Fitting an Antibody to a Bacterial DUF4160 Domain

The site on this bacterial DUF4160 domain-containing protein posed a problem of mixed chemistry. Aromatic rings lay beside polar strand backbone, a helix carried acidic side chains, and a loop presented serine hydroxyls. An antibody Fv had to cover the nonpolar surface while finding partners for the polar groups it buried.

Target sequence: MPTVFQDGPYSFVFFSSDQGEPPHIHVKRERQIAKFWLNPTSLAKNRGFKEHELNEIGRLVVKHQKPLLEAWHDYFGS

Starting Fv: VH: QVQLQQSGPELVKPGVSVKISCKASGYTIKSLQIYWVKQRPGQGLEWIGWITLYNGSTKYNEKFKGKATLTADTSSSTASMQLSSLTSEDSAVYFCARRKVHALKYWGQGTSVTVSS VL: DIVLTQSPASLAVSLGQRATISCRASESVYEDGVNELNWYQQKPGQPPKLLIYRASALASGIPARFSGSGSRTDFTLTINPVEADDVATYYCQQDAEDDITFGSGTKLEIK

A model of the two together, with the target as the first chain:
């Protein structure tokens, strides 16, 4: 499970089991985790983040979308 | 395609610092990590930490906090490691490696650091 | 940290025979549906070279006589048949945590 990078308190990670799905990213902080689709960017699942935190995370996912898509394609070879 | 070119060997005195570099050339996904690995003569491999070239995010092996400092220059695609307060225990070959998603696929040639009194 | 214990520390194998190297993890490396356990070959004066990833997937350009097996905590690298070019030290490495670790290494020699 590689951490793609960190921005502030958030870690941006992929799971190996995500193969075959549309491009997405998991964003973690402590015990909270959220899943965002990358193309286009939208929230897919949330576990533990509050709405204002999800809004902040959403902005970061948009900010980093291009490098996250590049990393996805390198990770899954598509 | 991807090459990691490390700086040349270092012969240094105890107590000083040394900085070694790792330049990525060819196509490089800057959002993935560059790992640093230590190998003492005749011994195994020890992870030091990683840094992303994209934004300089780092993670350190706790054993190397205070010993190693990782930096990145994104414009030149160069990662660097500074080793401080050198002792004979720091004499080793230091590798940089690029993480491809599943494993460390691309490795630099290694930089030998010799700490002599 | 996940400790990886390799056995044997060294072995000598005749050309054309099978070599078997074990790696045991102190905790499961089964992460998110896969075993995050890799194998590397290292020859003197060279960097490590990736052989196997995800316990059993053969890396690009690696001969099919290298294979990996195992699950969770117990893993095996098999070289069959052993060739002269296989003289090296072999390391397992786990990637189930951010803090990656390497096994102690197994030195392979030709008898």
């Amino acid at each position: 499970m590689p951490t793609v990078f960190q921005d502030g308190p958030y870690s941006f990670v992929f799971f190996s089991s995500d193969q075959g799905e549309p491009p997405h990213i998991h964003v973690k902080r402590e015990r909270q985790i959220a899943k965002f689709w990358l193309n286009p960017t939208s929230l897919a699942k949330n576990r533990g983040f509050k709405e204002h935190e999800l809004n902040e995370i959403g902005r970061l996912v948009v900010k980093h979308q291009k490098p996250l898509l590049e990393a996805w394609h390198d990770y899954f070879g598509s | 395609q991807v090459q990691l070119q490390q700086s040349g060997p270092e012969l240094v005195k105890p107590g000083v610092s040394v900085k070694i570099s790792c330049k990525a050339s060819g196509y490089t996904i800057k959002s993935l990590q560059i790992y640093w690995v230590k190998q003492r003569p005749g011994q195994g491999l020890e992870w030091i930490g990683w840094i992303t070239l994209y934004n300089g995010s780092t993670k350190y092996n706790e054993k190397f906090k205070g010993k190693a400092t990782l930096t990145a220059d994104t414009s030149s695609s160069t990662a660097s490691m500074q080793l401080s307060s050198l002792t004979s225990e720091d004499s080793a070959v230091y590798f940089c490696a690029r993480r491809k998603v599943h494993a460390l696929k691309y490795w630099g040639q290694g930089t030998s650091v010799t700490v002599s009194s | 940290d996940i400790v990886l214990t390799q056995s044997p520390a060294s072995l000598a194998v005749s050309l054309g025979q099978r070599a078997t190297i074990s790696c045991r993890a102190s905790e499961s490396v089964y992460e998110d549906g896969v075993n995050e356990l890799n194998w590397y070959q290292q020859k003197p004066g060279q960097p490590p070279k990736l052989l196997i990833y995800r316990a059993s997937a053969l890396a690009s350009g690696i001969p099919a006589r290298f294979s990996g097996s195992g699950s969770r905590t117990d893993f095996t690298l098999t070289i069959n048949p052993v060739e002269a070019d296989d003289v090296a030290t072999y390391y397992c490495q786990q990637d189930a945590e951010d803090d990656i670790t390497f096994g102690s290494g197994t030195k392979l020699e030709i008898k």

All structures and binding outcomes here were predicted by computer, not measured. Numbering runs sequentially along each chain. Antibody residues are marked heavy or light, and unmarked residues belong to the target. Each variant was built from and compared with the best design so far, called the working design.

The first variant combined heavy K100I with light D98Y, and predicted affinity fell. The lysine had formed a salt bridge with D74, and the aspartate a hydrogen bond with T3. Both charges were removed, but the new complex could not be modelled reliably, and the starting design was retained.

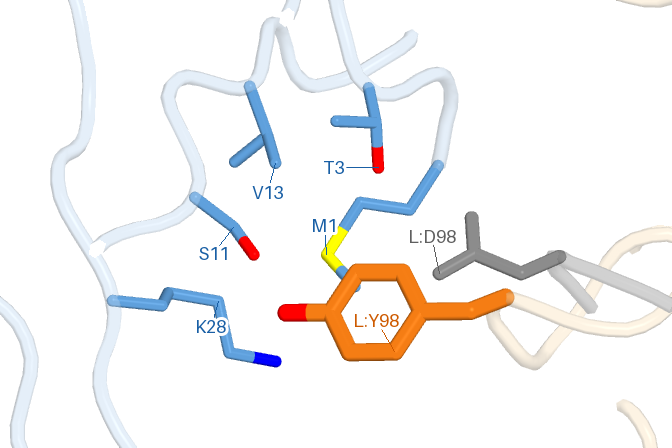
Light D98Y near target M1 and T3, with the old side chain gray, the new one orange and target residues blue. In every panel, a dashed line is a polar contact in that particular model; the discussion ignores those that don't recur across predictions.

Heavy S31A with light E97D gave a better predicted binder, which became the working design. The serine had only grazed V4, P67 and A71, whereas alanine packed against F5 and P67, and heavy I29 gained contact with A71. Losing a hydroxyl plausibly suited this nonpolar patch. Light position 97 made no stable contact in either form, though its contribution was not tested separately.

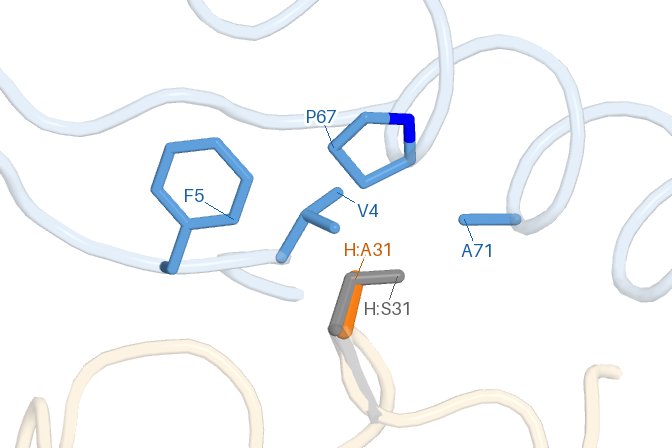
Heavy S31A beside target V4, F5, P67 and A71.

Heavy N55V, heavy S57L and light D32T together lowered predicted affinity sharply. Both original heavy residues had hydrogen-bonded to the backbone of Q6, while light D32 had bonded to S17 and rested against F15. No trustworthy structure emerged, but valine and leucine side chains cannot form hydrogen bonds, a possible cause.

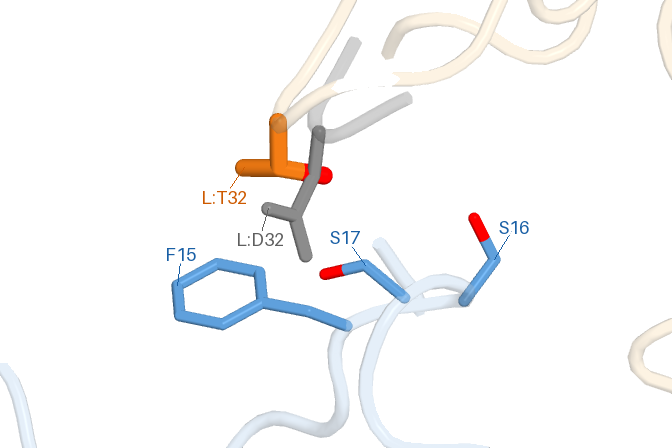
Light D32T beside target F15, S16 and S17.

The pairing of heavy I29Y and heavy V101F was predicted to be harmful. Tyrosine kept the isoleucine's packing on E70 and D74 but not A71, and heavy L32 lost contact with D74. Phenylalanine, like the valine, only skimmed the region around Y75. The added bulk apparently bought little useful packing.

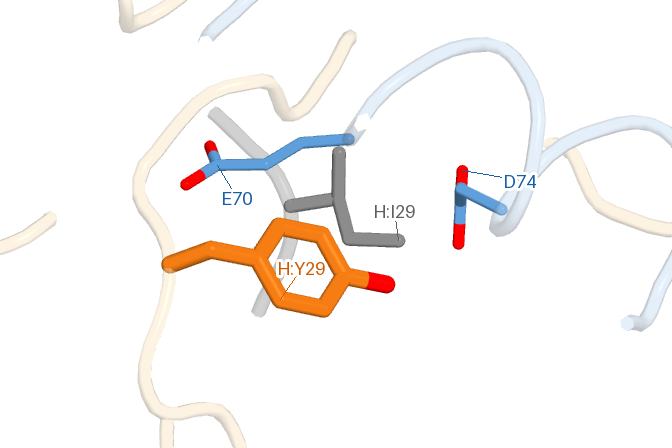
Heavy I29Y near target E70 and D74, with the old binder laid onto the new pose.

With heavy I29V and heavy N55F, predicted affinity fell steeply. Valine shortened a side chain that had lain along E70, A71 and D74, and phenylalanine removed the amide that bonded to Q6. Either loss could have mattered, and the modelled arrangement was too uncertain to distinguish them.

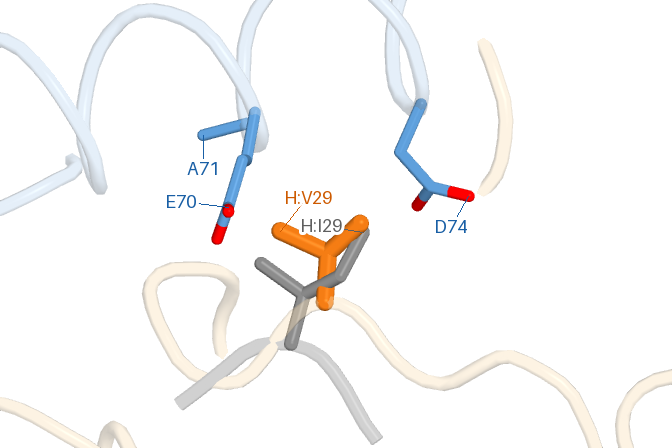
Heavy I29V beside target E70, A71 and D74.

Heavy L32K plus heavy T52Y made a much poorer predicted binder. Leucine had packed on A71 and D74, and threonine on F5. Although lysine might seem a natural partner for D74, no dependable complex resulted. Burying its charge, or crowding F5 with a large ring, may have been costly.

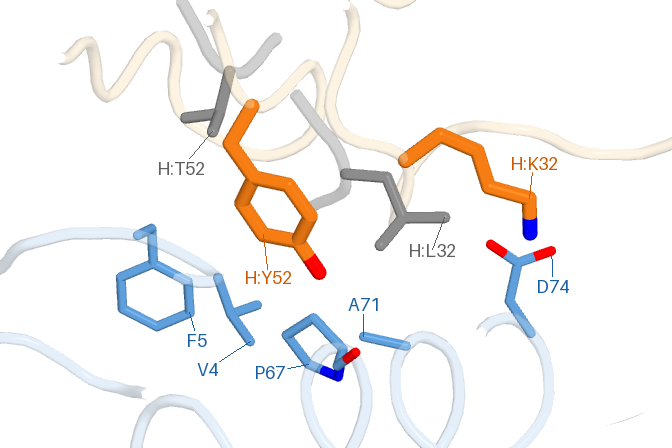
Heavy T52Y and heavy L32K among target V4, F5, P67, A71 and D74.

The combination of heavy Q33H, heavy T52M and light D32W was predicted to diminish binding greatly. It replaced a glutamine bonded to the T3 backbone, the threonine against F5 and the aspartate bonded to S17. All the replacements were bulkier, which suggested crowding, although their placement remained uncertain.

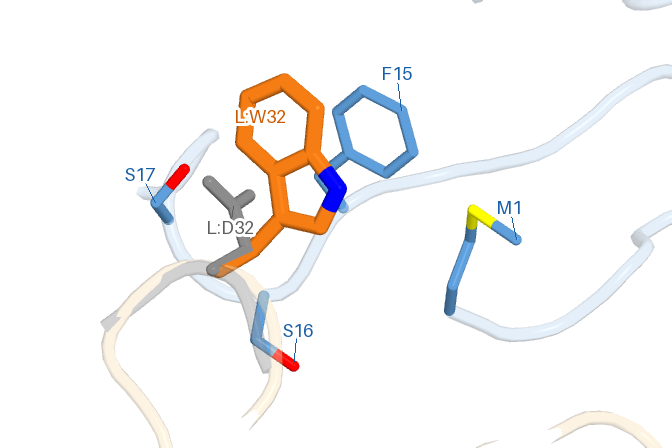
Light D32W near target F15, S16 and S17, with the variant laid onto the earlier design's pose.

Predicted affinity was lower with heavy K100Y and heavy K105A. Tyrosine packed on D74, which the lysine only brushed in this working design, and heavy H102 gained contacts with Q19 and F76. Heavy position 105 stayed clear of the target. The contacts did not explain the decline, though both mutations removed positive charge from a loop facing an acidic helix.

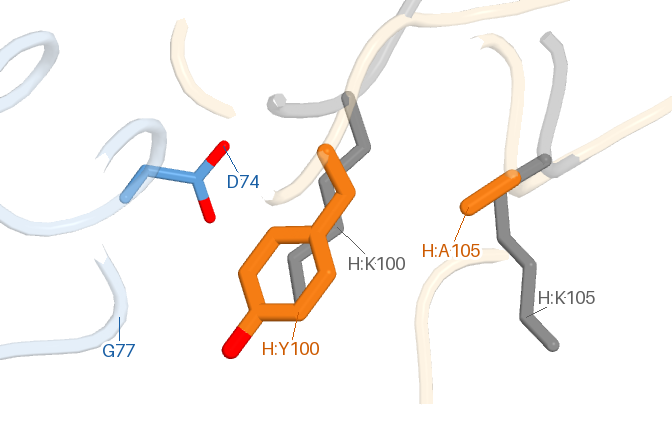
Heavy K100Y and heavy K105A, with target D74 and G77.

Heavy Y54H together with light D32Y caused a large fall in predicted affinity. Heavy Y54 had packed against F5, H64 and P67 and hydrogen-bonded to H64, a reach that the smaller histidine might not match. The aspartate that bonded to S17 was also removed. The model could not place this variant with confidence.

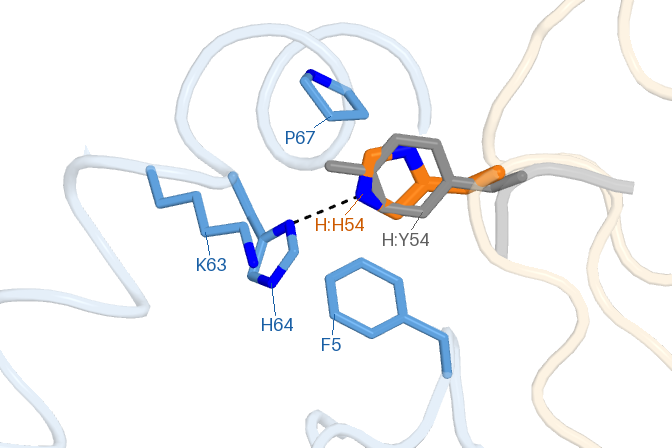
Heavy Y54H among target F5, K63, H64 and P67.

Heavy V101K and light A96L were predicted to boost binding, and both were carried forward. Where valine had hardly met Y75, lysine hydrogen-bonded to the backbone of G77 and S78, and its own backbone bonded to D74. A long, positive side chain probably suited the exposed carbonyls at the target's C terminus. The leucine lost alanine's faint contact with M1, while light R54 gained bonds to S16 and Y75.

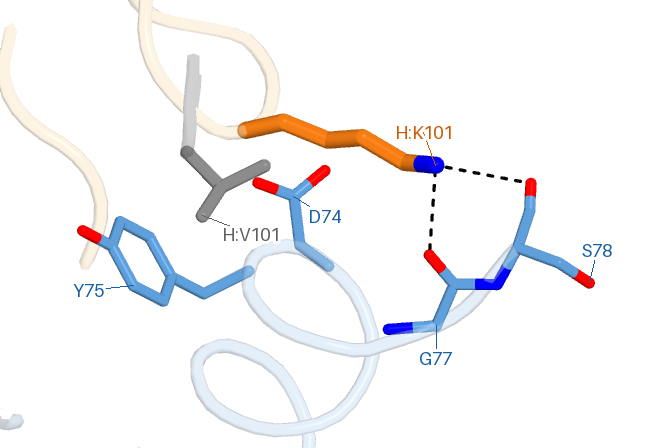
Heavy V101K beside target D74, Y75, G77 and S78.

When heavy K100Y was paired with light E36N, predicted affinity dropped. Heavy K100 had by now regained its salt bridge with D74, which tyrosine reduced to a glancing contact. Asparagine lost the glutamate's light touch on S16 and Y75, and the bonds from heavy K101 to G77 and from light R54 disappeared. Again, charge at heavy position 100 seemed useful.

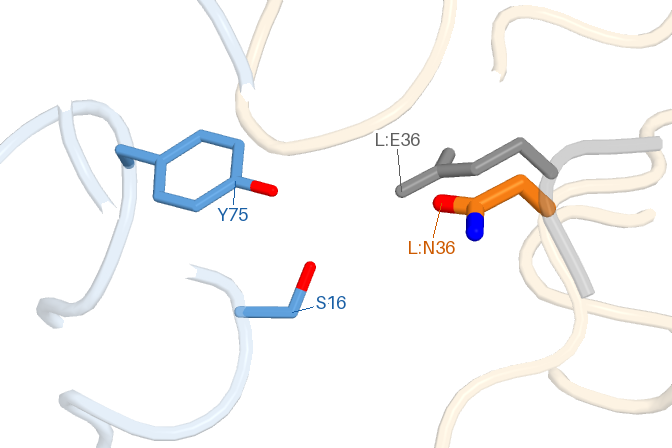
Light E36N near target S16 and Y75.

Heavy K30T with heavy H102M yielded a poorer predicted binder. Neither residue at heavy position 30 engaged the target consistently, and methionine packed on Y75 as histidine had. The contacts offered no clear reason for the loss.

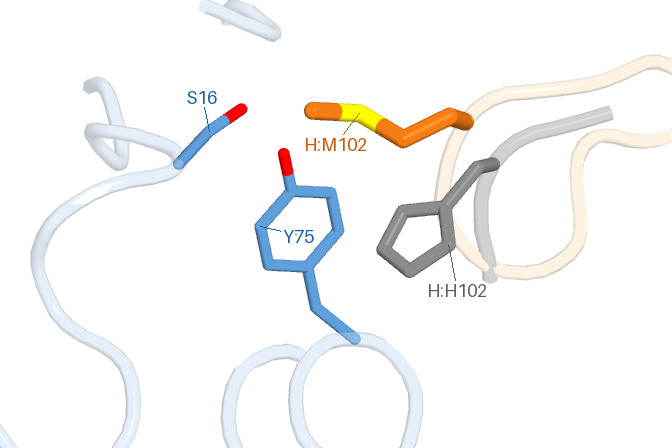
Heavy H102M beside target S16 and Y75.

Heavy I29D and heavy H102L were predicted to be very harmful together. Aspartate put a negative charge beside E70 and D74, where isoleucine had packed, making repulsion a likely cause. Leucine preserved the packing on Y75, but light R54 lost its bonds to S16 and Y75.

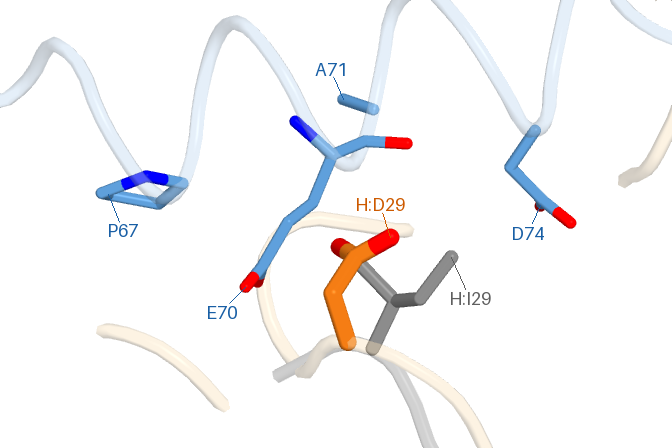
Heavy I29D beside target P67, E70, A71 and D74.

Predicted affinity was also far lower for heavy H102I with light R54Y. Isoleucine made only marginal contact with Y75, and tyrosine traded the arginine's hydrogen bonds for packing on S16. Heavy R98 gained a salt bridge with D74, but this apparently did not offset the weakened hold around Y75.

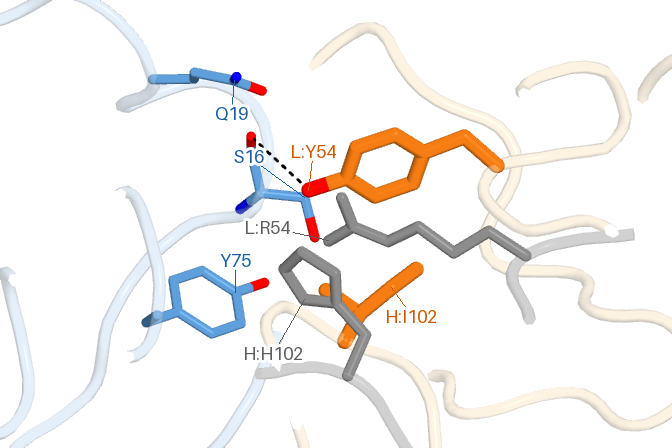
Light R54Y and heavy H102I near target S16, Q19 and Y75.

Heavy Y54F combined with light D98G was predicted to diminish binding severely. Phenylalanine lacked the hydroxyl that bonded to H64, and glycine lacked the side chain that had packed on P2 and T3 and bonded to T3. No credible complex was obtained, so either polar anchor might have been responsible.

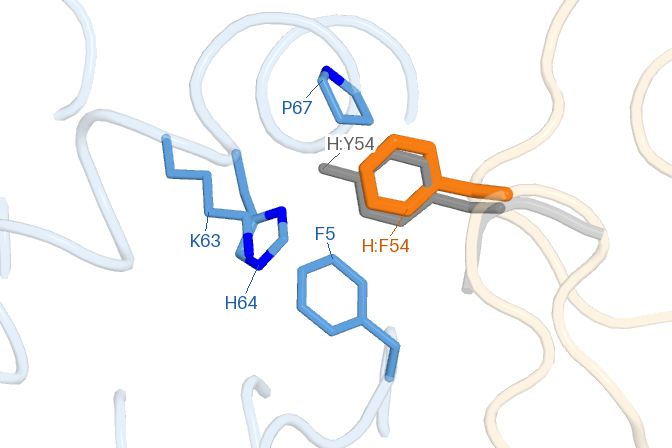
Heavy Y54F among target F5, K63, H64 and P67.

With heavy Q33P and heavy T52S, predicted affinity rose, and this variant became the working design. Proline gave up glutamine's hydrogen bonds to the T3 and V4 backbone and packed on V4 instead. Serine eased away from F5, which heavy N55 now contacted, and heavy R98 formed a salt bridge with D74. Compact residues may have let the strand settle more comfortably, consistent with the poor showing of bulkier ones at both positions.

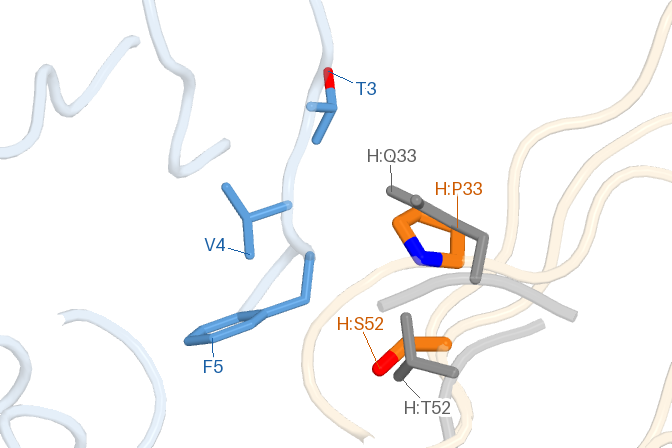
Heavy Q33P and heavy T52S beside target T3, V4 and F5.

Heavy H102M with light E36N was predicted to be harmless, leaving binding about the same, and the working design was retained. Methionine lost histidine's hydrogen bond to Y75 but packed on both Y75 and S16. Asparagine only grazed M1 and S16, where glutamate had bonded to S16. Added packing perhaps balanced the polar losses.

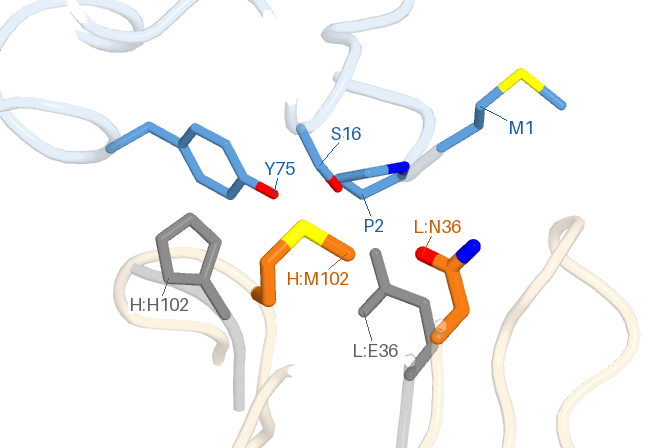
Heavy H102M and light E36N near target M1, P2, S16 and Y75.

Heavy K30T, heavy R98Y and light E36N together gave a far better predicted binder and were kept. Tyrosine replaced the arginine's salt bridge to D74 with a hydrogen bond, asparagine maintained the bond to S16, and threonine remained off the interface. Heavy A31 shifted from P67 to E70 and A71, and heavy L32 gained V4, suggesting a better seat against helix and strand. Only heavy R98Y had not been tried before, but no variant isolated its effect.

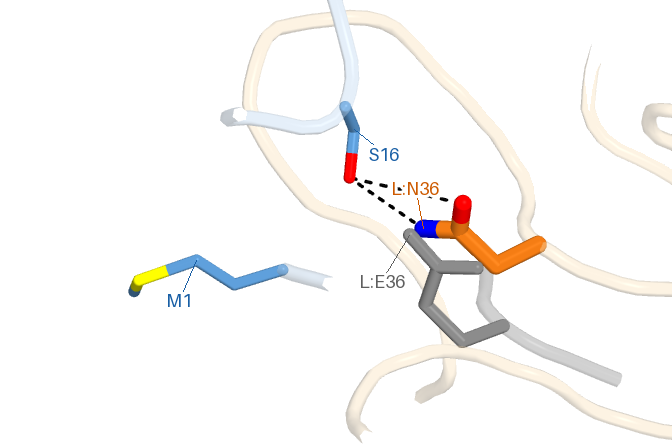
Light E36N beside target M1 and S16.

This was the best design overall, with a confidently modelled interface and much higher predicted affinity than the start. It carried heavy K30T, S31A, Q33P, T52S, R98Y and V101K, along with light E36N, A96L and E97D.

Final Fv: VH: QVQLQQSGPELVKPGVSVKISCKASGYTITALPIYWVKQRPGQGLEWIGWISLYNGSTKYNEKFKGKATLTADTSSSTASMQLSSLTSEDSAVYFCAYRKKHALKYWGQGTSVTVSS VL: DIVLTQSPASLAVSLGQRATISCRASESVYEDGVNNLNWYQQKPGQPPKLLIYRASALASGIPARFSGSGSRTDFTLTINPVEADDVATYYCQQDLDDDITFGSGTKLEIK

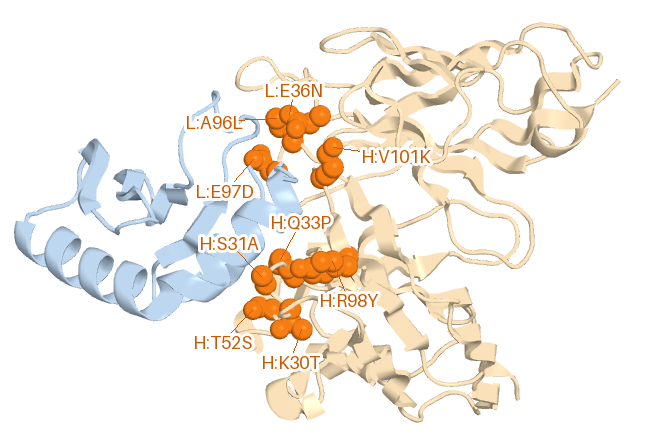
The whole final complex, with the target pale blue, the binder pale orange and side chains that differ from the start as orange spheres.

Since mutations always came in groups, the preferences of single positions remain inferences. Around V4, F5 and A71, the predictions favor close-fitting residues: alanine, leucine and proline at heavy positions 31 to 33, and serine at heavy 52. They favor heavy Y54 against F5, H64 and P67, with hydrogen-bonding side chains at heavy 55 and 57 for the Q6 backbone and at light 98 for T3.

From D74 to the C terminus, they favor lysines at heavy 100 and 101, tyrosine at heavy 98 and histidine at heavy 102 against Y75, although methionine was tolerated there in one setting. Around S16 and S17, they favor keeping polar partners such as light D32 and light N36. They argue against negative charge beside E70 and D74, bulk at heavy 52, branched aliphatic residues at heavy 102, and removing the polar groups that meet T3, Q6 and H64.